Engineer: The target is a nonstructural protein from Microviridae sp., possibly a single domain of it: MKTILCSIFDIKSGVYTAPSAFMNDATAIRSATILRADPASPMYAHPEDYVLYKIGEFENTDCSITMETPPIPLGKFIEFKVPAAPTAVDPKNENDPRLEEAKS

The starting design is an 86-residue minibinder: SYKEFENKMKEFGGLKEQAIEIAKEFLNLEGYDPSDLTDEQLADDGAVLVSYYRIWKNQGYSLDQIIEALRELLPDLVAEIKKENQ

Folding the sequences together gives this model.
Amino acid sequence: MKTILCSIFDIKSGVYTAPSAFMNDATAIRSATILRADPASPMYAHPEDYVLYKIGEFENTDCSITMETPPIPLGKFIEFKVPAAPTAVDPKNENDPRLEEAKS
Amino acid sequence: SYKEFENKMKEFGGLKEQAIEIAKEFLNLEGYDPSDLTDEQLADDGAVLVSYYRIWKNQGYSLDQIIEALRELLPDLVAEIKKENQ
């Protein structure tokens, strides 16, 4: 079974992340979109600074890797659509936007 | 139940079979038949569900709010993920 290998390029630092494997381009983009939606991720704050690249393929029957030369851009993070966040059903938290989760 | 669905997402440890069960549970609760989806798509759907659950739970949303937001993903979850050649 072949999977694609992808890496994220940070334009500001000029480095690529360690690669990850995905079933295909669509699943890689779904995963990137989650990163863009995650406030803990730098792609949430600065989606214009990151590019998702396909860098190769991995074949699991013989552990072979085929390099993509040059890497193929699958998209800039700014281009990936983010799903709508949950709506507030109870607005009582609007006076203190995160105090309700003060558990240790 | 949606409580069991939440418990499966909380207990998710990264295994493919866990992701498949999470996707099947959500689709069944929402009235969809998962039998037309491949195990690969179900596993990806389950991982997506867990990922957004964790993001939104950490932001302080209730389970009911999270389920409503996950429900908006149903068209994407049940649509066959087409391989893009471009």

Where do they meet?

Analyst: The binder's helix 3 lies against the target's helical residues T27, R30 and I34 and nearby loops, with binder D44 and D45 forming salt bridges to R30. Binder helices 3 and 4 also hold a target loop around P83 and P86. All structures and outcomes here are model predictions, untested by experiment.

Engineer: The first candidate is N58R/Q65A/E84Q. Binder Q65 hydrogen-bonds to the backbone of target T87, while N58 and E84 have no lasting contact. What happens?

Analyst: Computed binding goes up, and this becomes the baseline. R58 forms a salt bridge with target D38, Q84 hydrogen-bonds to target N24, and binder W56 gains target P83. A65 only grazes the target, and binder K83 loses its packing with N24. The new polar pairs plausibly outweigh the losses, though no substitution can be credited alone.

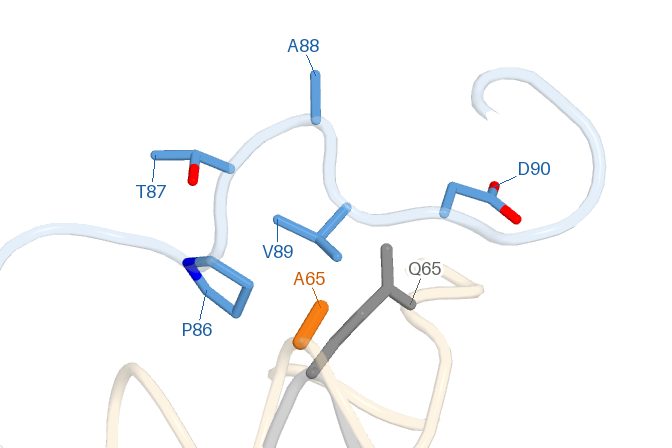
Q65A near target P86 and T87, with the old side chain in gray, the new one in orange and target residues in blue. Dashes in these pictures mark polar contacts in a single prediction; the discussion ignores those that don't recur across predictions.

Engineer: What about W56Y/A65F/L73M? W56 rests against target P83, A85 and P86, A65 brushes P86 and T87, and L73 meets P83.

Analyst: The calculation strongly disfavors it and cannot place the binder reliably. Proline rings stack well against broad aromatic faces, so shrinking the tryptophan may weaken that fit, or F65 may crowd the loop.

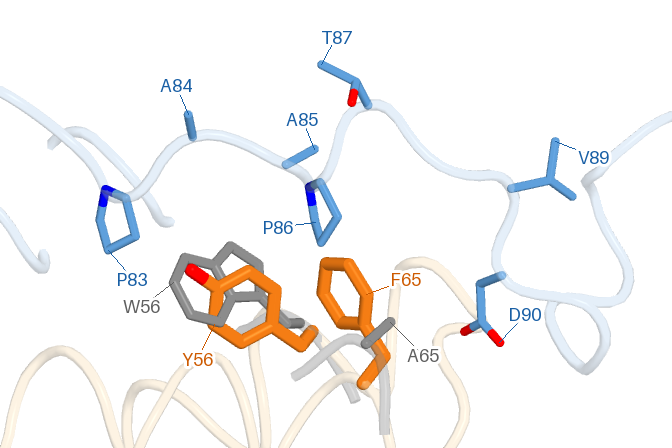
W56Y and A65F beside target P83 through T87.

Engineer: Take D45K/E68I/A69G. D45 pairs with target R30, A69 sits against target P86, and E68 has no regular partner.

Analyst: It is predicted to bind far worse, with no dependable bound structure. Lysine would put a positive charge beside the target's arginine, while glycine removes a methyl group from the proline contact and tends to loosen helices. Either could contribute.

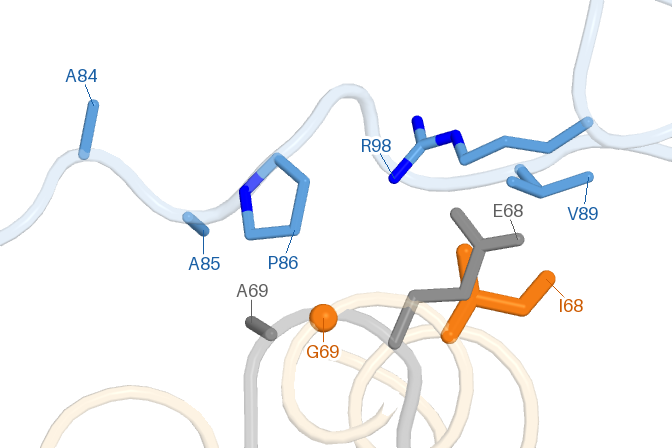
A69G and E68I near target A84, A85 and P86.

Engineer: And D44L/S62I/L77M? D44 touches target T27 and pairs with R30, S62 skims target V89 and D90, and L77 skims R30.

Analyst: The modelled interaction gets much weaker. L44 keeps T27 but cannot form the salt bridge, I62 meets target A88, and M77 still only skims R30. Binder Y52 and E72 gain hydrogen bonds, but binder V48 and D76 lose R30, and I55 loses target A37. A poorer fit around the arginine may be responsible.

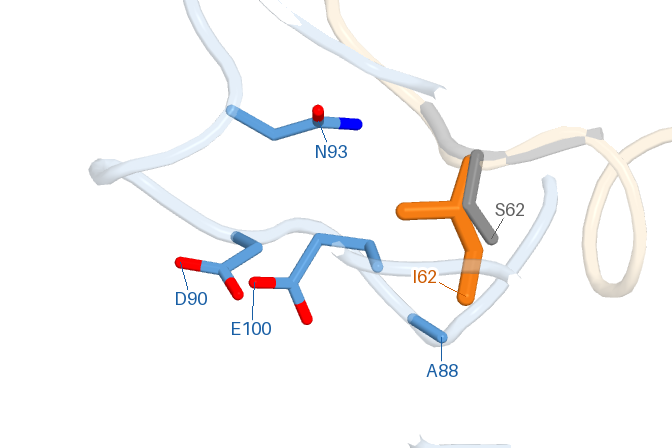
S62I near target A88 and D90, with the old binder laid onto the new pose.

Engineer: In E68A/E72M, neither glutamate has a persistent target contact. Does replacing them matter?

Analyst: Computed binding goes down. The replacements find no partners either, while binder V48 loses target R30 and I55 loses target A37. The effect seems indirect, and its cause is unclear.

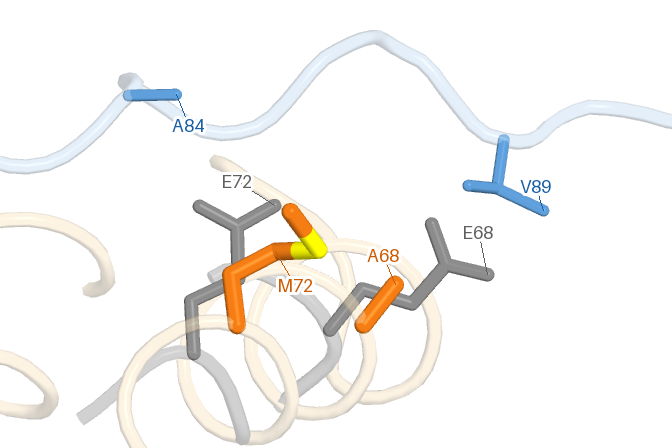
E68A and E72M with target A84 and V89.

Engineer: A19G/E21D/L63D changes helices 2 and 4, at positions that don't engage the target. How does it fare?

Analyst: It is predicted to be helpful, and all three substitutions join the baseline. The new residues don't engage the target either, so contacts cannot explain the gain.

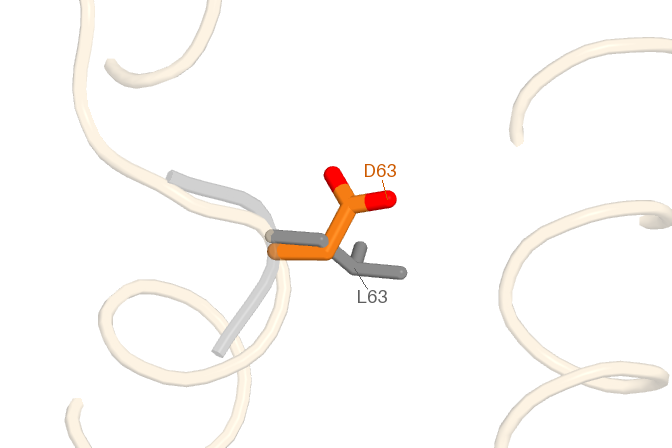
L63D, with no target residue close enough to be drawn.

Engineer: How about A65N/I66D? Both old residues lightly touch target P86, and A65 also brushes T87.

Analyst: It is predicted to be very harmful, and the binder's placement becomes uncertain. A charge beside a nonpolar proline may be costly, and both replacements are poorer helix formers.

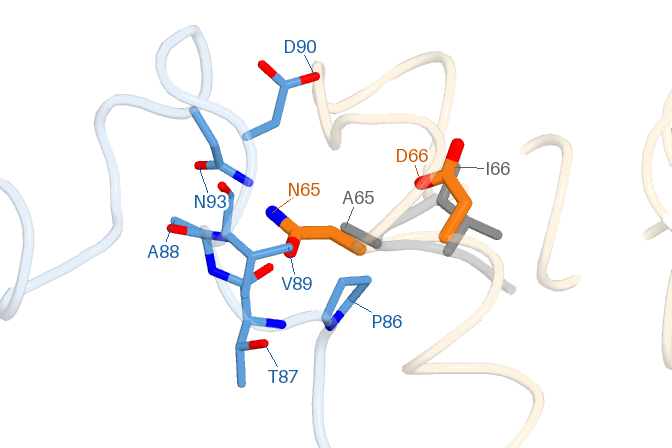
A65N and I66D near target P86 and T87, with the variant laid onto the earlier design's pose.

Engineer: Consider A69V/I81T/K83R. A69 contacts target P86, I81 rests on target T27, and binder K83 grazes target N24.

Analyst: Computed binding falls sharply. V69 keeps P86, T81 hydrogen-bonds to target R30, and R83 has no stable partner. Binder L77 and Q84 gain packing, but W56 loses target A85 and D76 loses its backbone hydrogen bond to R30. Branched valine may nudge the target loop, or isoleucine's nonpolar contact may be missed.

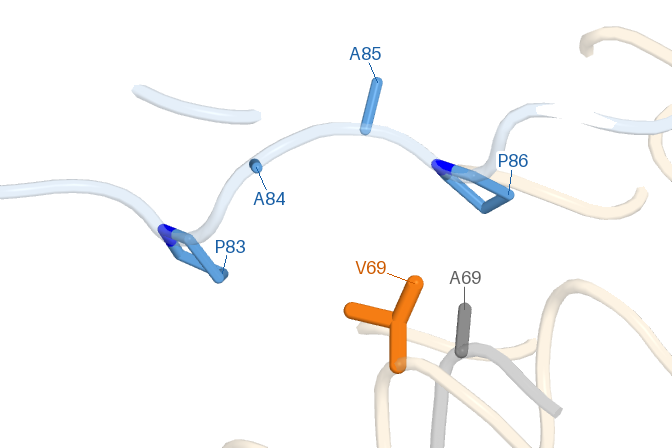
A69V beside target P83 through P86.

Engineer: What does E40W/V48I/S51F do? E40 brushes target M23, V48 lies against target R30 and I34, and S51 also meets I34.

Analyst: It is heavily disfavored by the calculation, which yields no trustworthy complex. All three side chains grow, and crowding around I34 could keep helix 3 from seating.

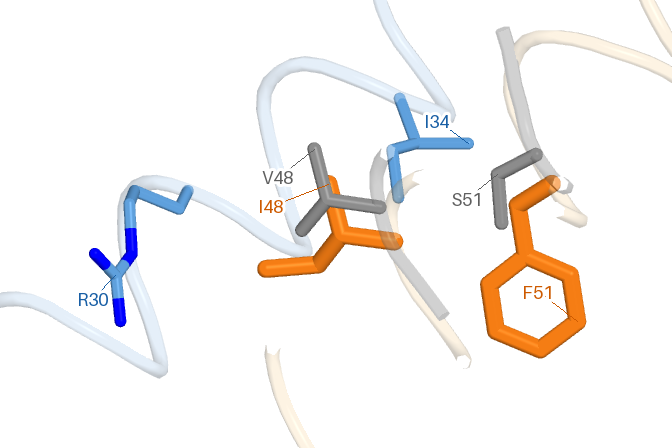
V48I and S51F beside target R30 and I34.

Engineer: In E40V/S62Y/I66W, the old residues make only glancing contact, with target M23, D90 and P86 respectively. What is the result?

Analyst: The modelled interaction is far weaker, with no reliable binding position. The aromatic rings may be too large for the space beside the target loop, though E40V could also matter.

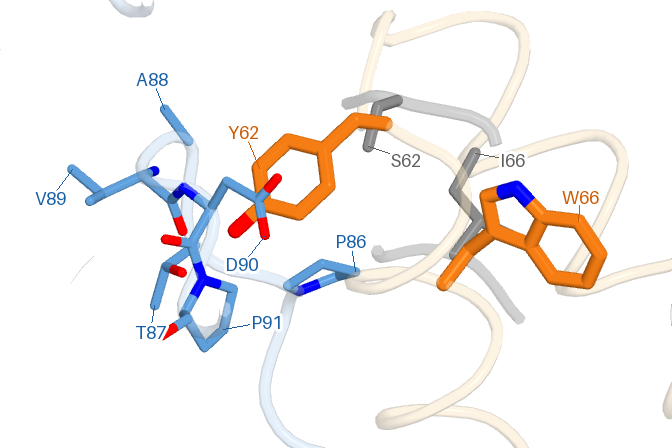
S62Y and I66W near target P86 through P91.

Engineer: And I66V/E72F/L73I? In this baseline I66 grazes target P86, E72 grazes target A84, and L73 sits against target P83.

Analyst: It is predicted to bind much worse. V66 and I73 keep their predecessors' contacts, F72 has no lasting one, and binder D76 loses its hydrogen bond to target R30. Branching at 73 might alter how helix 4 sits, but these small contact changes hardly explain so large a drop.

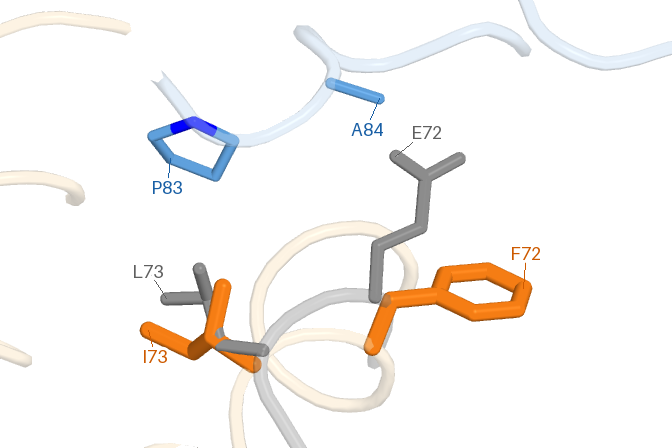
L73I and E72F near target P83 and A84.

Engineer: What about A47K/Q59M on helix 3? A47 has no regular target partner, and Q59 lies against target P39.

Analyst: The modelled interaction gets stronger, making this the new baseline. M59 keeps P39, and K47 has no steady partner. Methionine's nonpolar chain may suit the proline ring better than an amide does, although an indirect contribution from K47 is possible.

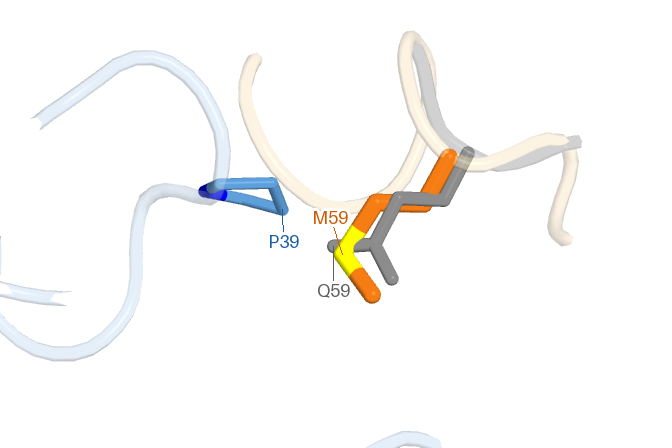
Q59M beside target P39.

Engineer: F5V/K16R alters helices 1 and 2, where neither residue holds the target. What follows?

Analyst: It is predicted to be harmful. Neither replacement engages the target, yet the binder repositions, with D44 losing target T27 and D76 losing target R30. Removing the phenylalanine ring may disturb the binder's own packing.

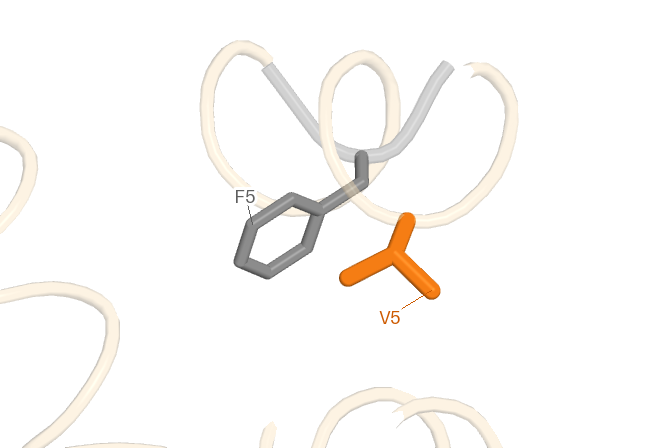
F5V, with no target residue close enough to be drawn.

Engineer: Take F5V/K10R/D44F. Of these, only D44 engages the target, touching T27 and pairing with R30.

Analyst: Computed binding decreases. F44 spreads over target M23, T27 and R30, while V5 and R10 stay uninvolved. The binder moves, gaining backbone hydrogen bonds from G60 and S62 to target D90 and A88, but both D44's and D45's salt bridges disappear. F5V is shared with the previous candidate, which makes it a suspect without isolating it.

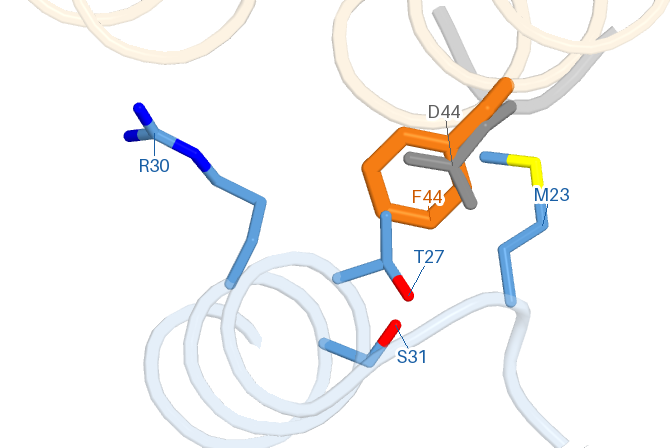
D44F beside target M23, T27 and R30.

Engineer: How does L27M/E72D do? Neither binder residue has a sustained target contact in this baseline.

Analyst: The calculation disfavors it. The replacements make no lasting contact, but the binder settles differently: target R30 exchanges D76 for the L77 backbone and a salt bridge with E80. Why that is less favorable isn't evident.

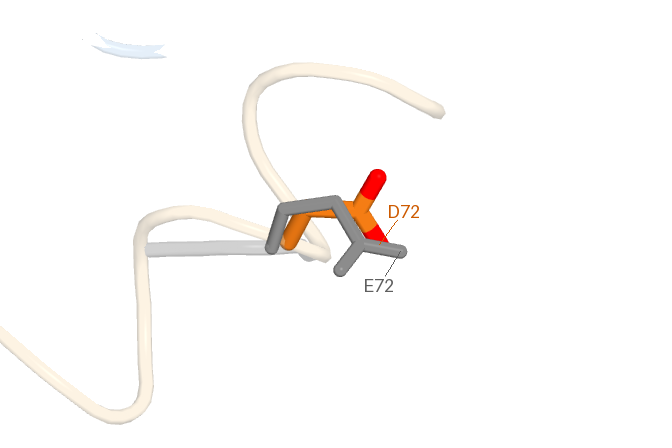
E72D, with no target residue close enough to be drawn.

Engineer: And D44F/P75A? D44 has its contacts with target T27 and R30, while P75, in helix 4, has no regular partner.

Analyst: It is predicted to be harmless but no real gain, so the baseline stays. F44 again covers target M23, T27 and R30, and A75 stays uninvolved. As the binder shifts, R30 loses binder D44's charge, D45 and D76, but gains L77 packing and a salt bridge with E80. These may compensate, suggesting that aspartate at 44 is not indispensable.

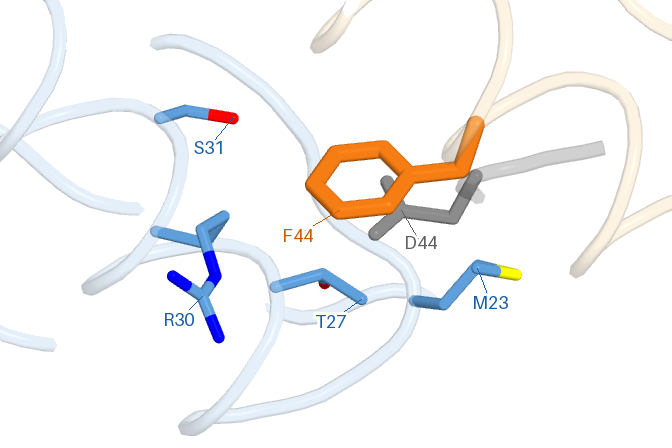
D44F with target M23, T27, R30 and S31.

Engineer: What of M9Q/K16R/R71K? None of the three has a steady hold on the target.

Analyst: Computed binding drops steeply. The new residues don't engage it either. The binder moves, Y52 and G60 gain hydrogen bonds to target T33 and D90, and D76 loses target R30. A polar residue at 9 might unsettle the binder's fold, but the contacts leave the cause open.

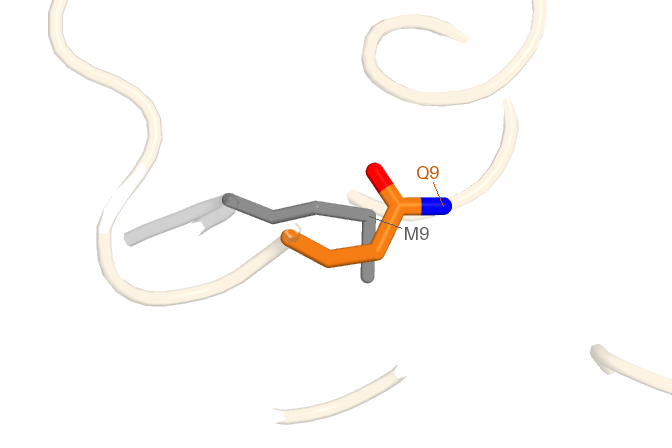
M9Q, with no target residue close enough to be drawn.

Engineer: Which design comes out best overall?

Analyst: The one carrying A19G/E21D/A47K/N58R/Q59M/L63D/Q65A/E84Q. It is predicted to bind far better than the start, with a confidently modelled interface: SYKEFENKMKEFGGLKEQGIDIAKEFLNLEGYDPSDLTDEQLADDGKVLVSYYRIWKRMGYSDDAIIEALRELLPDLVAEIKKQNQ

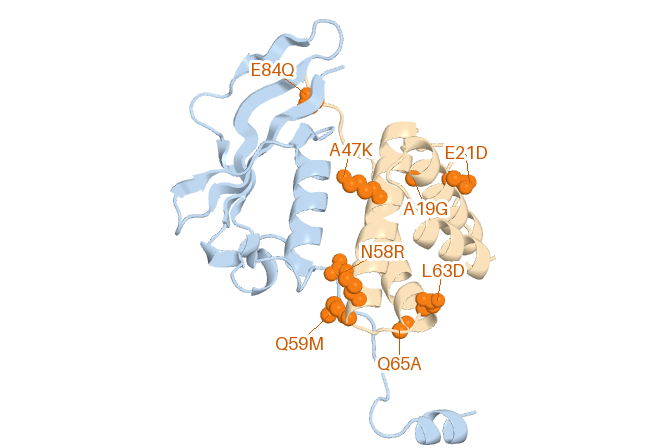
The final complex, with the target in pale blue, the binder in pale orange and side chains that differ from the start as orange spheres.

Engineer: So what does this target want from a binder?

Analyst: The predictions favor complementary charges around a close nonpolar fit. Target R30 takes acidic partners, here binder D44 and D45, though phenylalanine at 44 can be tolerated. Target D38 pairs with binder R58. Compact V48 and S51 flank target I34, with Y52 and I55 extending the contact to A37. The target's prolines take aromatic or nonpolar partners: binder M59 for P39, Y52, W56 and L73 for P83, and W56, Y61 and a small A69 for P86. Binder I81 covers target M23, A26 and T27.

The calculation disfavors candidates that put a positive charge at binder position 45, bulky rings at 51, 62, 65 or 66, or a negative charge at 66, as well as those replacing F5 or M9 away from the interface. Since substitutions always come in groups, these are cautions about combinations, with no single residue proven responsible.